The target is a HicB-like antitoxin domain-containing protein from Cyanophyceae, possibly just one domain of it: MHYVVVIEKADSNYSAYVPDLPGCVTTGATLEEVKQMIAEAIEFHIEGMLEDGLPIPKPTSIAHEVEVANYSKT

The starting design is a 91-residue minibinder: SPAAEEERKKQNQKFIAFIQKLAAKIAKEYKKDPDISEKFIDEMADLVEEAAKEIDSPAMRNVLIPGASPEQAKKNAKRFIKFLIKMIKAQ

A model of the two together, with the target as the first chain:
């Protein structure tokens, strides 16, 4: 089962959230750290939902990348 | 656009700063009493809900789903707070 994770870069840190798991968010100082932290947050979130007797939301979000012209250099 | 990108970065930075503030509050409480109470968790969850009125980032919006009941929004915030507590205890 695969959940989409959205990672956003700030000045020197990262944040991450999971569209299909409300409240599943974290931060990290590096990309590697935030990837690790969100994986742990997902496991913790799912375990908490199971303990509460809640259904686990199925992954319905899909991430798609589109290459575009290099507008960022202007 | 450059203006929209700058605004998005500002909101994400506000979110990260808020999380750091929460982590500091939890760490301070953990030093005082390692047996963190449900009352404290409830208070921190209230802070998350209040911050959602001030911070407009995708991560913050994920915590409080539009249209969710007050009970569901509070549960989401508390689950997040419990995760932060776990991470702080592991340090």
């Amino acid at each position: 089962m695969h959940y989409v994770v959205v990672i956003e870069k700030a000045d020197s840190n990262y944040s991450a959230y999971v569209p299909d798991l409300p409240g599943c968010v974290t931060t990290g100082a590096t990309l590697e750290e935030v990837k690790q932290m969100i994986a742990e947050a997902i496991e913790f979130h799912i375990e908490g939902m199971l303990e509460d007797g809640l259904p686990i939301p199925k992954p319905t979000s899909i991430a798609h990348e589109v290459e575009v012209a290099n507008y960022s250099k202007t | 656009s450059p203006a929209a990108e700058e605004e998005r970065k500002k909101q994400n930075q506000k979110f990260i700063a808020f999380i750091q503030k929460l982590a500091a509050k939890i760490a301070k409480e953990y030093k005082k009493d390692p047996d963190i109470s449900e009352k404290f968790i409830d208070e921190m969850a209230d802070l998350v809900e209040e911050a959602a009125k001030e911070i407009d980032s995708p991560a913050m919006r994920n915590v409080l789903i539009p249209g969710a009941s007050p009970e569901q929004a509070k549960k989401n915030a508390k689950r997040f707070i419990k995760f932060l507590i776990k991470m702080i205890k592991a340090q």

None of these binders has been made or assayed; structures and binding effects alike are predictions.

The site combines an exposed face of the target's strands with a neighbouring helix. Binder helix 1 lays F15, I16 and I19 across the strands around target S15, V25 and T27. From binder helix 3, P58 and N62 meet target Y17, and N62 hydrogen-bonds to the target backbone at V18 and G23. Binder helix 4 covers the helical side, with F83 against target M37, E40, A41 and F44, and R79 in a salt bridge with target D52.

## Mutant 1: I16V

The I16V variant's predicted binding parallels that of the starting design, which remains the incumbent. Isoleucine reaches from helix 1 to target N13, Y14, S15 and T27, while valine, one carbon shorter, keeps only N13. The extra reach apparently contributes little.

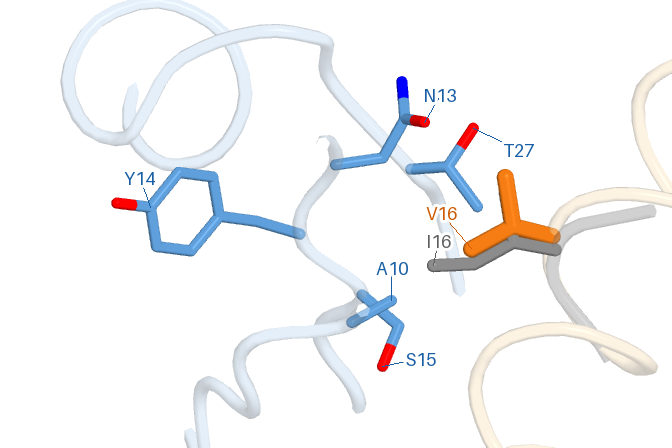
I16V beside target N13, Y14, S15 and T27, with the old side chain gray, the new one orange and target residues blue. Here and below, any dashes link polar atoms that lie close in one sampled model; the discussion ignores those that don't recur across predictions.

## Mutant 2: Q13L

If the binder takes on Q13L, its engagement with the target is expected to be preserved. Glutamine in helix 1 only grazes target loop residues A10 and D11. Leucine settles against both, and binder N12 also meets A10, but the added contact brings no clear advantage, so glutamine stays.

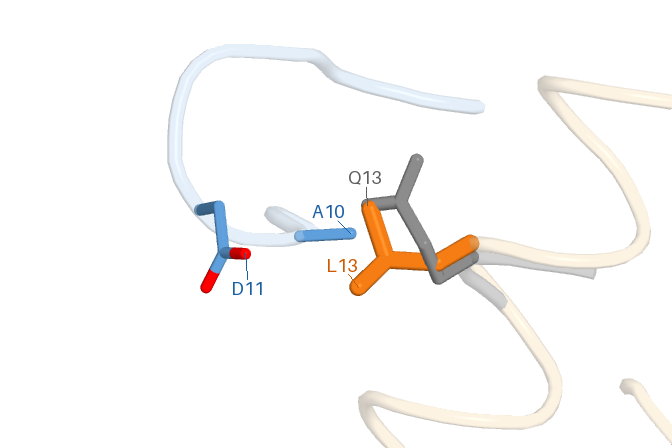
Q13L next to target A10 and D11.

## Mutant 3: R79Q

The R79Q variant is predicted to bind less tightly than the incumbent. Arginine lies against target H45 and pairs with target D52, a salt bridge that neutral glutamine cannot make. Losing it is a plausible cause, though the mutant cannot be placed reliably enough to read its contacts. Arginine is retained.

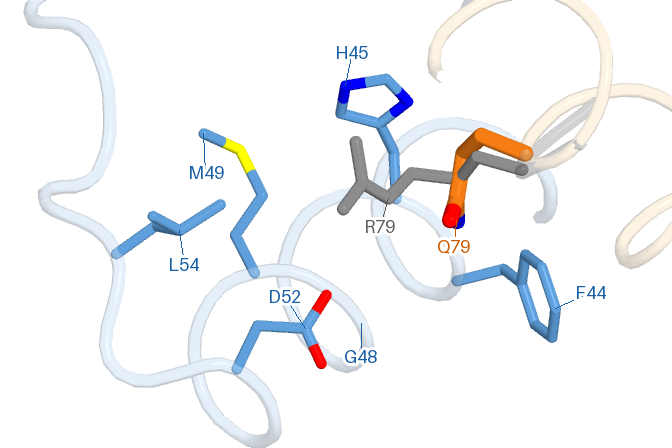
R79Q with target H45, M49, D52 and their neighbours.

## Mutant 4: R8H

Should R8H be made, modelled recognition of the target continues unaltered. The helix 1 arginine hardly reaches target E8, whereas histidine hydrogen-bonds to it, and binder R79 picks up target M49. A bond at a probably exposed position must compete with water, which may limit its value. The incumbent stands.

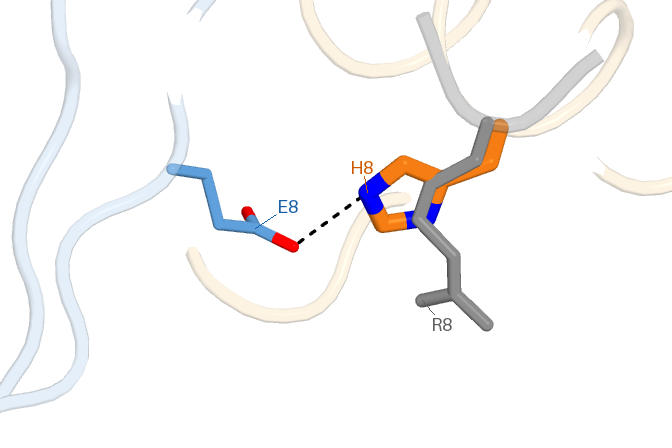
R8H beside target E8.

## Mutant 5: Q20A

The Q20A substitution spares predicted affinity. This helix 1 glutamine merely brushes target N13, and alanine makes no lasting contact. The side chain seems dispensable for binding, but trimming it offers nothing to carry forward.

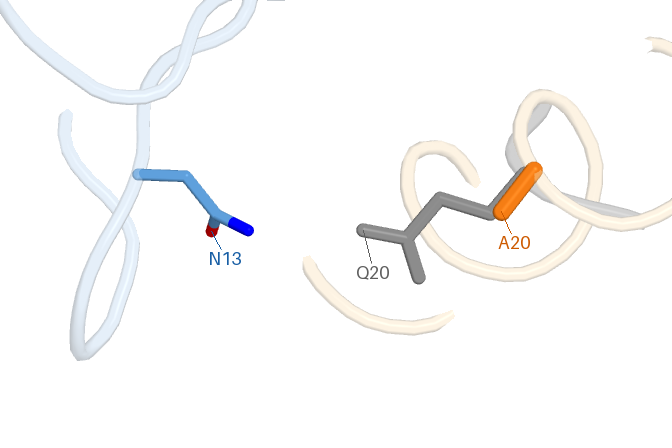
Q20A near target N13.

## Mutant 6: V63S

The binder is altered by V63S, and its computed grip stays as it was. Valine in helix 3 rests on target V25; the smaller, polar serine only skims G23 and V25. Binder N62 also loses its V25 contact and one hydrogen bond to the target's G23 backbone. The contacts do not explain why these losses are tolerated. Valine remains.

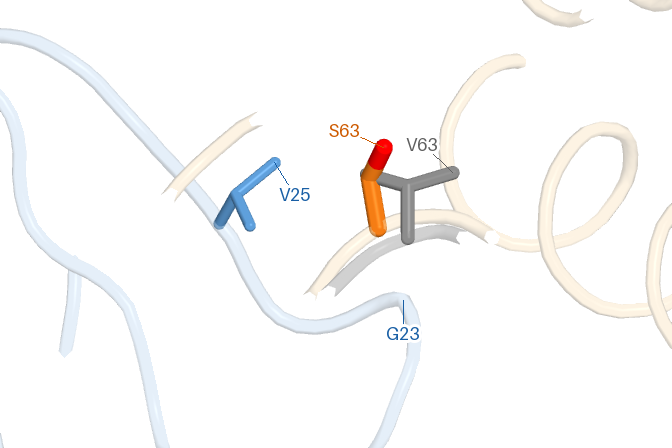
V63S facing target G23 and V25.

## Mutant 7: I19Y

The I19Y variant outperforms the incumbent in predicted binding and takes its place. Isoleucine touches only target T27, while tyrosine extends along strand residues V25, T26 and T27 and hydrogen-bonds to the V25 backbone. A broad ring with a polar tip probably suits this strand because it can cover side chains and satisfy backbone at once.

The surroundings shift too. Binder Q13, F80 and F83 gain target A10, G23 and H45, respectively, while binder F15, V63 and N76 lose target S15, V25 and P22.

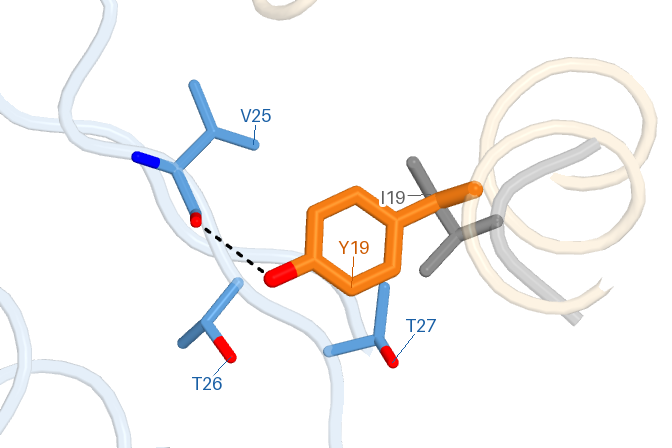
I19Y alongside target V25, T26 and T27.

## Mutant 8: N62F

If the binder, now carrying Y19, takes on N62F, its engagement is expected to be impaired. Asparagine sits against target Y17 and P22 and hydrogen-bonds to the backbone of V18 and G23. Phenylalanine lies on P22 and G23 with none of those bonds. Among other shifts, binder P58 and I65 lose contacts while Q13 gains a hydrogen bond to target D11. Hydrophobic bulk seems a poor replacement for the amide, so asparagine stays.

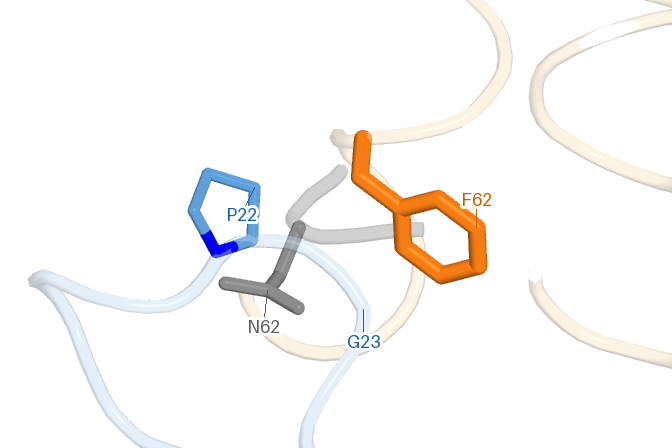
N62F by target P22 and G23, with the old binder superimposed on the new pose.

## Mutant 9: V63L

The V63L variant is modelled to bind about as tightly as the incumbent. Valine is now only in glancing contact with target G23 and V25, and leucine closes that gap. Binder R79 regains its salt bridge to target D52, but binder F80 and F83 shed contacts, perhaps offsetting the gains. With serine also tolerated earlier, position 63 looks permissive, and it is left as valine.

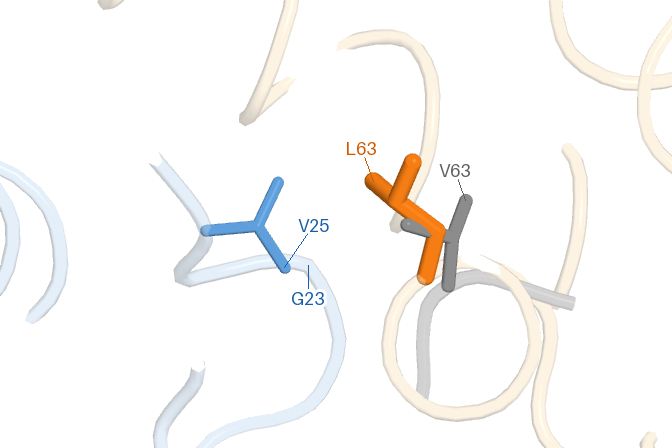
V63L opposite target G23 and V25.

## Mutant 10: I65D

Should I65D be made, recognition is predicted to remain much the same. Both side chains lean on target P22 from a binder loop. Tolerance of a charge suggests that this position stays partly in water. The substitution is not carried forward.

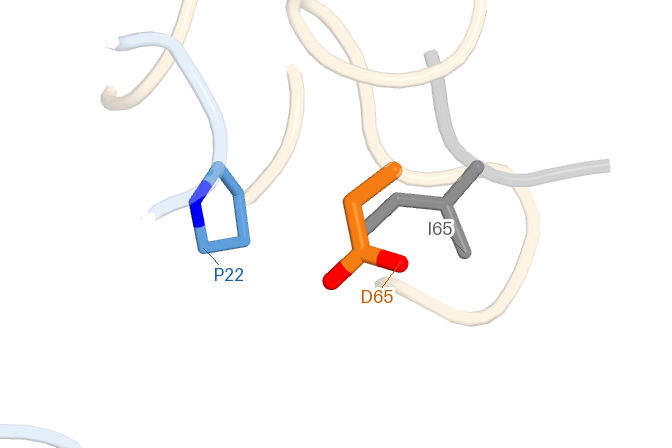
I65D next to target P22.

## Mutant 11: K9I

The K9I substitution boosts computed affinity and joins Y19 in the incumbent. The binder's helix 1 lysine makes only marginal contact with the target's own K9, whereas isoleucine rests on target A10. Removing a like-charge pairing and adding a compact hydrophobic contact may both help, even though binder F83 and K86 lose touch with target G48.

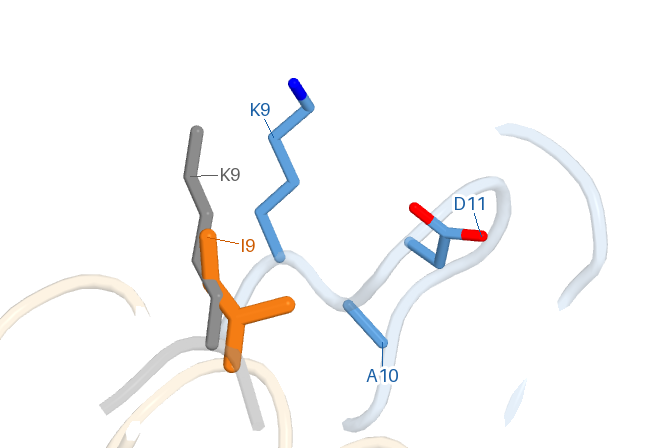
K9I beside target K9, A10 and D11.

## Mutant 12: N62E

The binder is altered by N62E, and its predicted grip is greatly loosened. Glutamate contacts target Y17, P19 and V25, and the backbone-to-backbone bond with G23 survives, but asparagine's side-chain bonds to the V18 and G23 backbone disappear. Phenylalanine loses these too, which points to them as the common cause. Glutamate lacks the amide's hydrogen-bond donor and may pay further for partly burying its charge. N62 is kept.

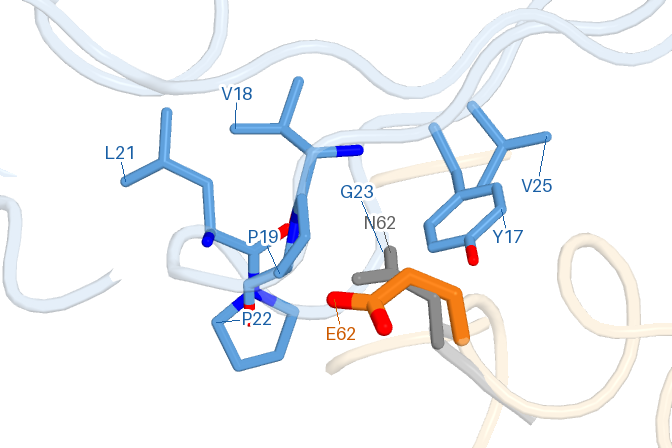
N62E among target Y17, V18, P19, G23 and V25.

## Mutant 13: I9W

The I9W variant underperforms the incumbent in modelled binding. Tryptophan trades isoleucine's close contact with target A10 for a light touch on target K9 and A10. Binder N12 gains a hydrogen bond to target S15, evidently without compensating. The large ring probably fits this loop less well than isoleucine, which stays.

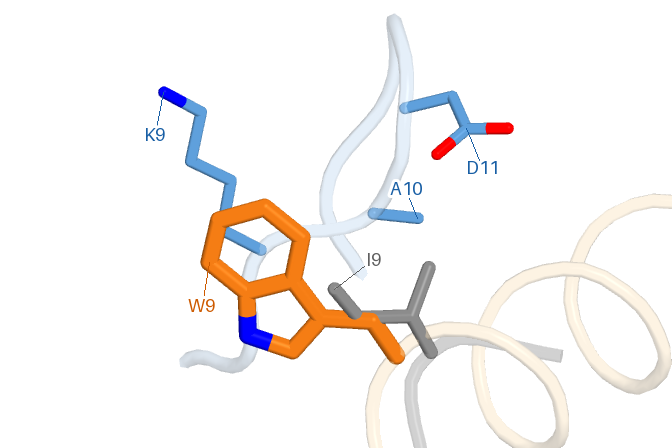
I9W near target K9, A10 and D11.

## Mutant 14: F83T

If the binder takes on F83T, its engagement is expected to be greatly enhanced, making this the new incumbent. Before the change, phenylalanine lies against target F44 and H45. Threonine instead meets A41 and H45 and hydrogen-bonds to the histidine. One turn away on helix 4, binder R79 gains target M49 and the D52 salt bridge. Further off, binder I9 adds target D11 and N62 loses target P22.

The smaller side chain may let the two helices seat better while giving H45 a polar partner, though this mutant cannot separate those effects.

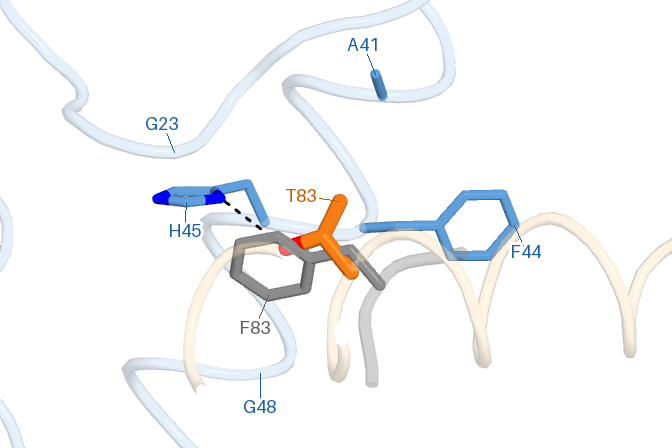
F83T with target A41, F44, H45 and G48.

## Mutant 15: I16V

The I16V variant, now built on I9, Y19 and T83, is predicted to bind about as tightly as the incumbent. Valine keeps target N13 and T27 but gives up Y14 and S15, while binder F15 gains T27. The shorter side chain is thus tolerated in both backgrounds, and isoleucine remains.

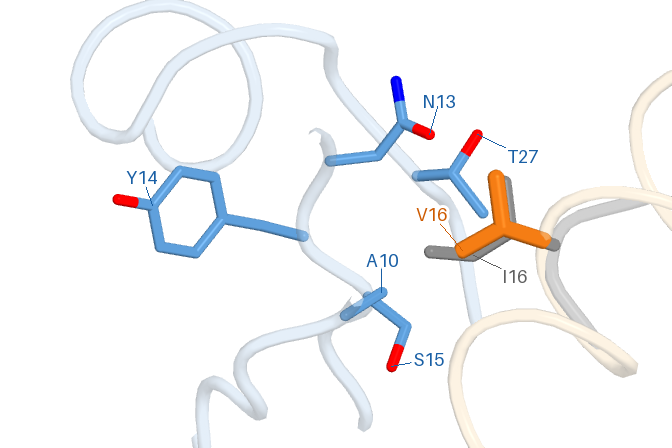
I16V facing target N13, Y14, S15 and T27.

## Mutant 16: P58A

Should P58A be made, computed recognition continues essentially unchanged. Proline in helix 3 touches target E8 and Y17; alanine keeps only Y17. Binder N12 gains hydrogen bonds to target S15 and the E8 backbone, possibly compensating, while binder Q13 loses target D11. The incumbent holds.

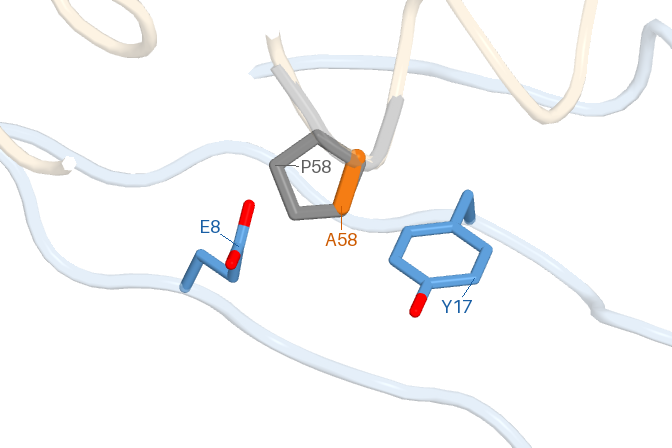
P58A beside target E8 and Y17.

## What the target favors

The top-ranked design carries K9I, I19Y and F83T and is predicted to bind far better than the start: SPAAEEERIKQNQKFIAFYQKLAAKIAKEYKKDPDISEKFIDEMADLVEEAAKEIDSPAMRNVLIPGASPEQAKKNAKRFIKTLIKMIKAQ

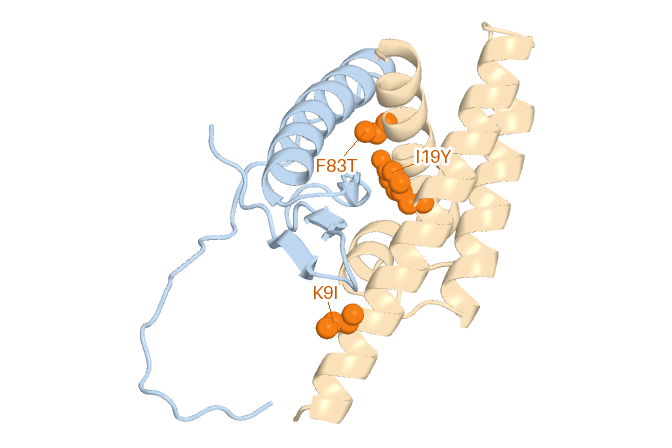
The whole final complex, with the target pale blue, the binder pale orange and the side chains changed by K9I, I19Y and F83T as orange spheres.

The predictions favor a binder that combines close fit with well-placed polar groups. On helix 1, that means a compact hydrophobe at position 9 against target A10, and tyrosine at 19 along the target strand, where the final model has it hydrogen-bonding to T26. On helix 3, it means asparagine at 62, bonded to the target backbone at V18 and G23. On helix 4, it means a small, polar threonine at 83 beside target H45, and arginine at 79 within reach of target D52.

The predictions disfavor lysine or tryptophan at binder position 9, phenylalanine or glutamate at 62, glutamine at 79 and phenylalanine at 83. Binder positions 8, 13, 16, 20, 58, 63 and 65 tolerate the substitutions tried, even where contacts come or go, so an extra contact alone is weak grounds for expecting tighter binding.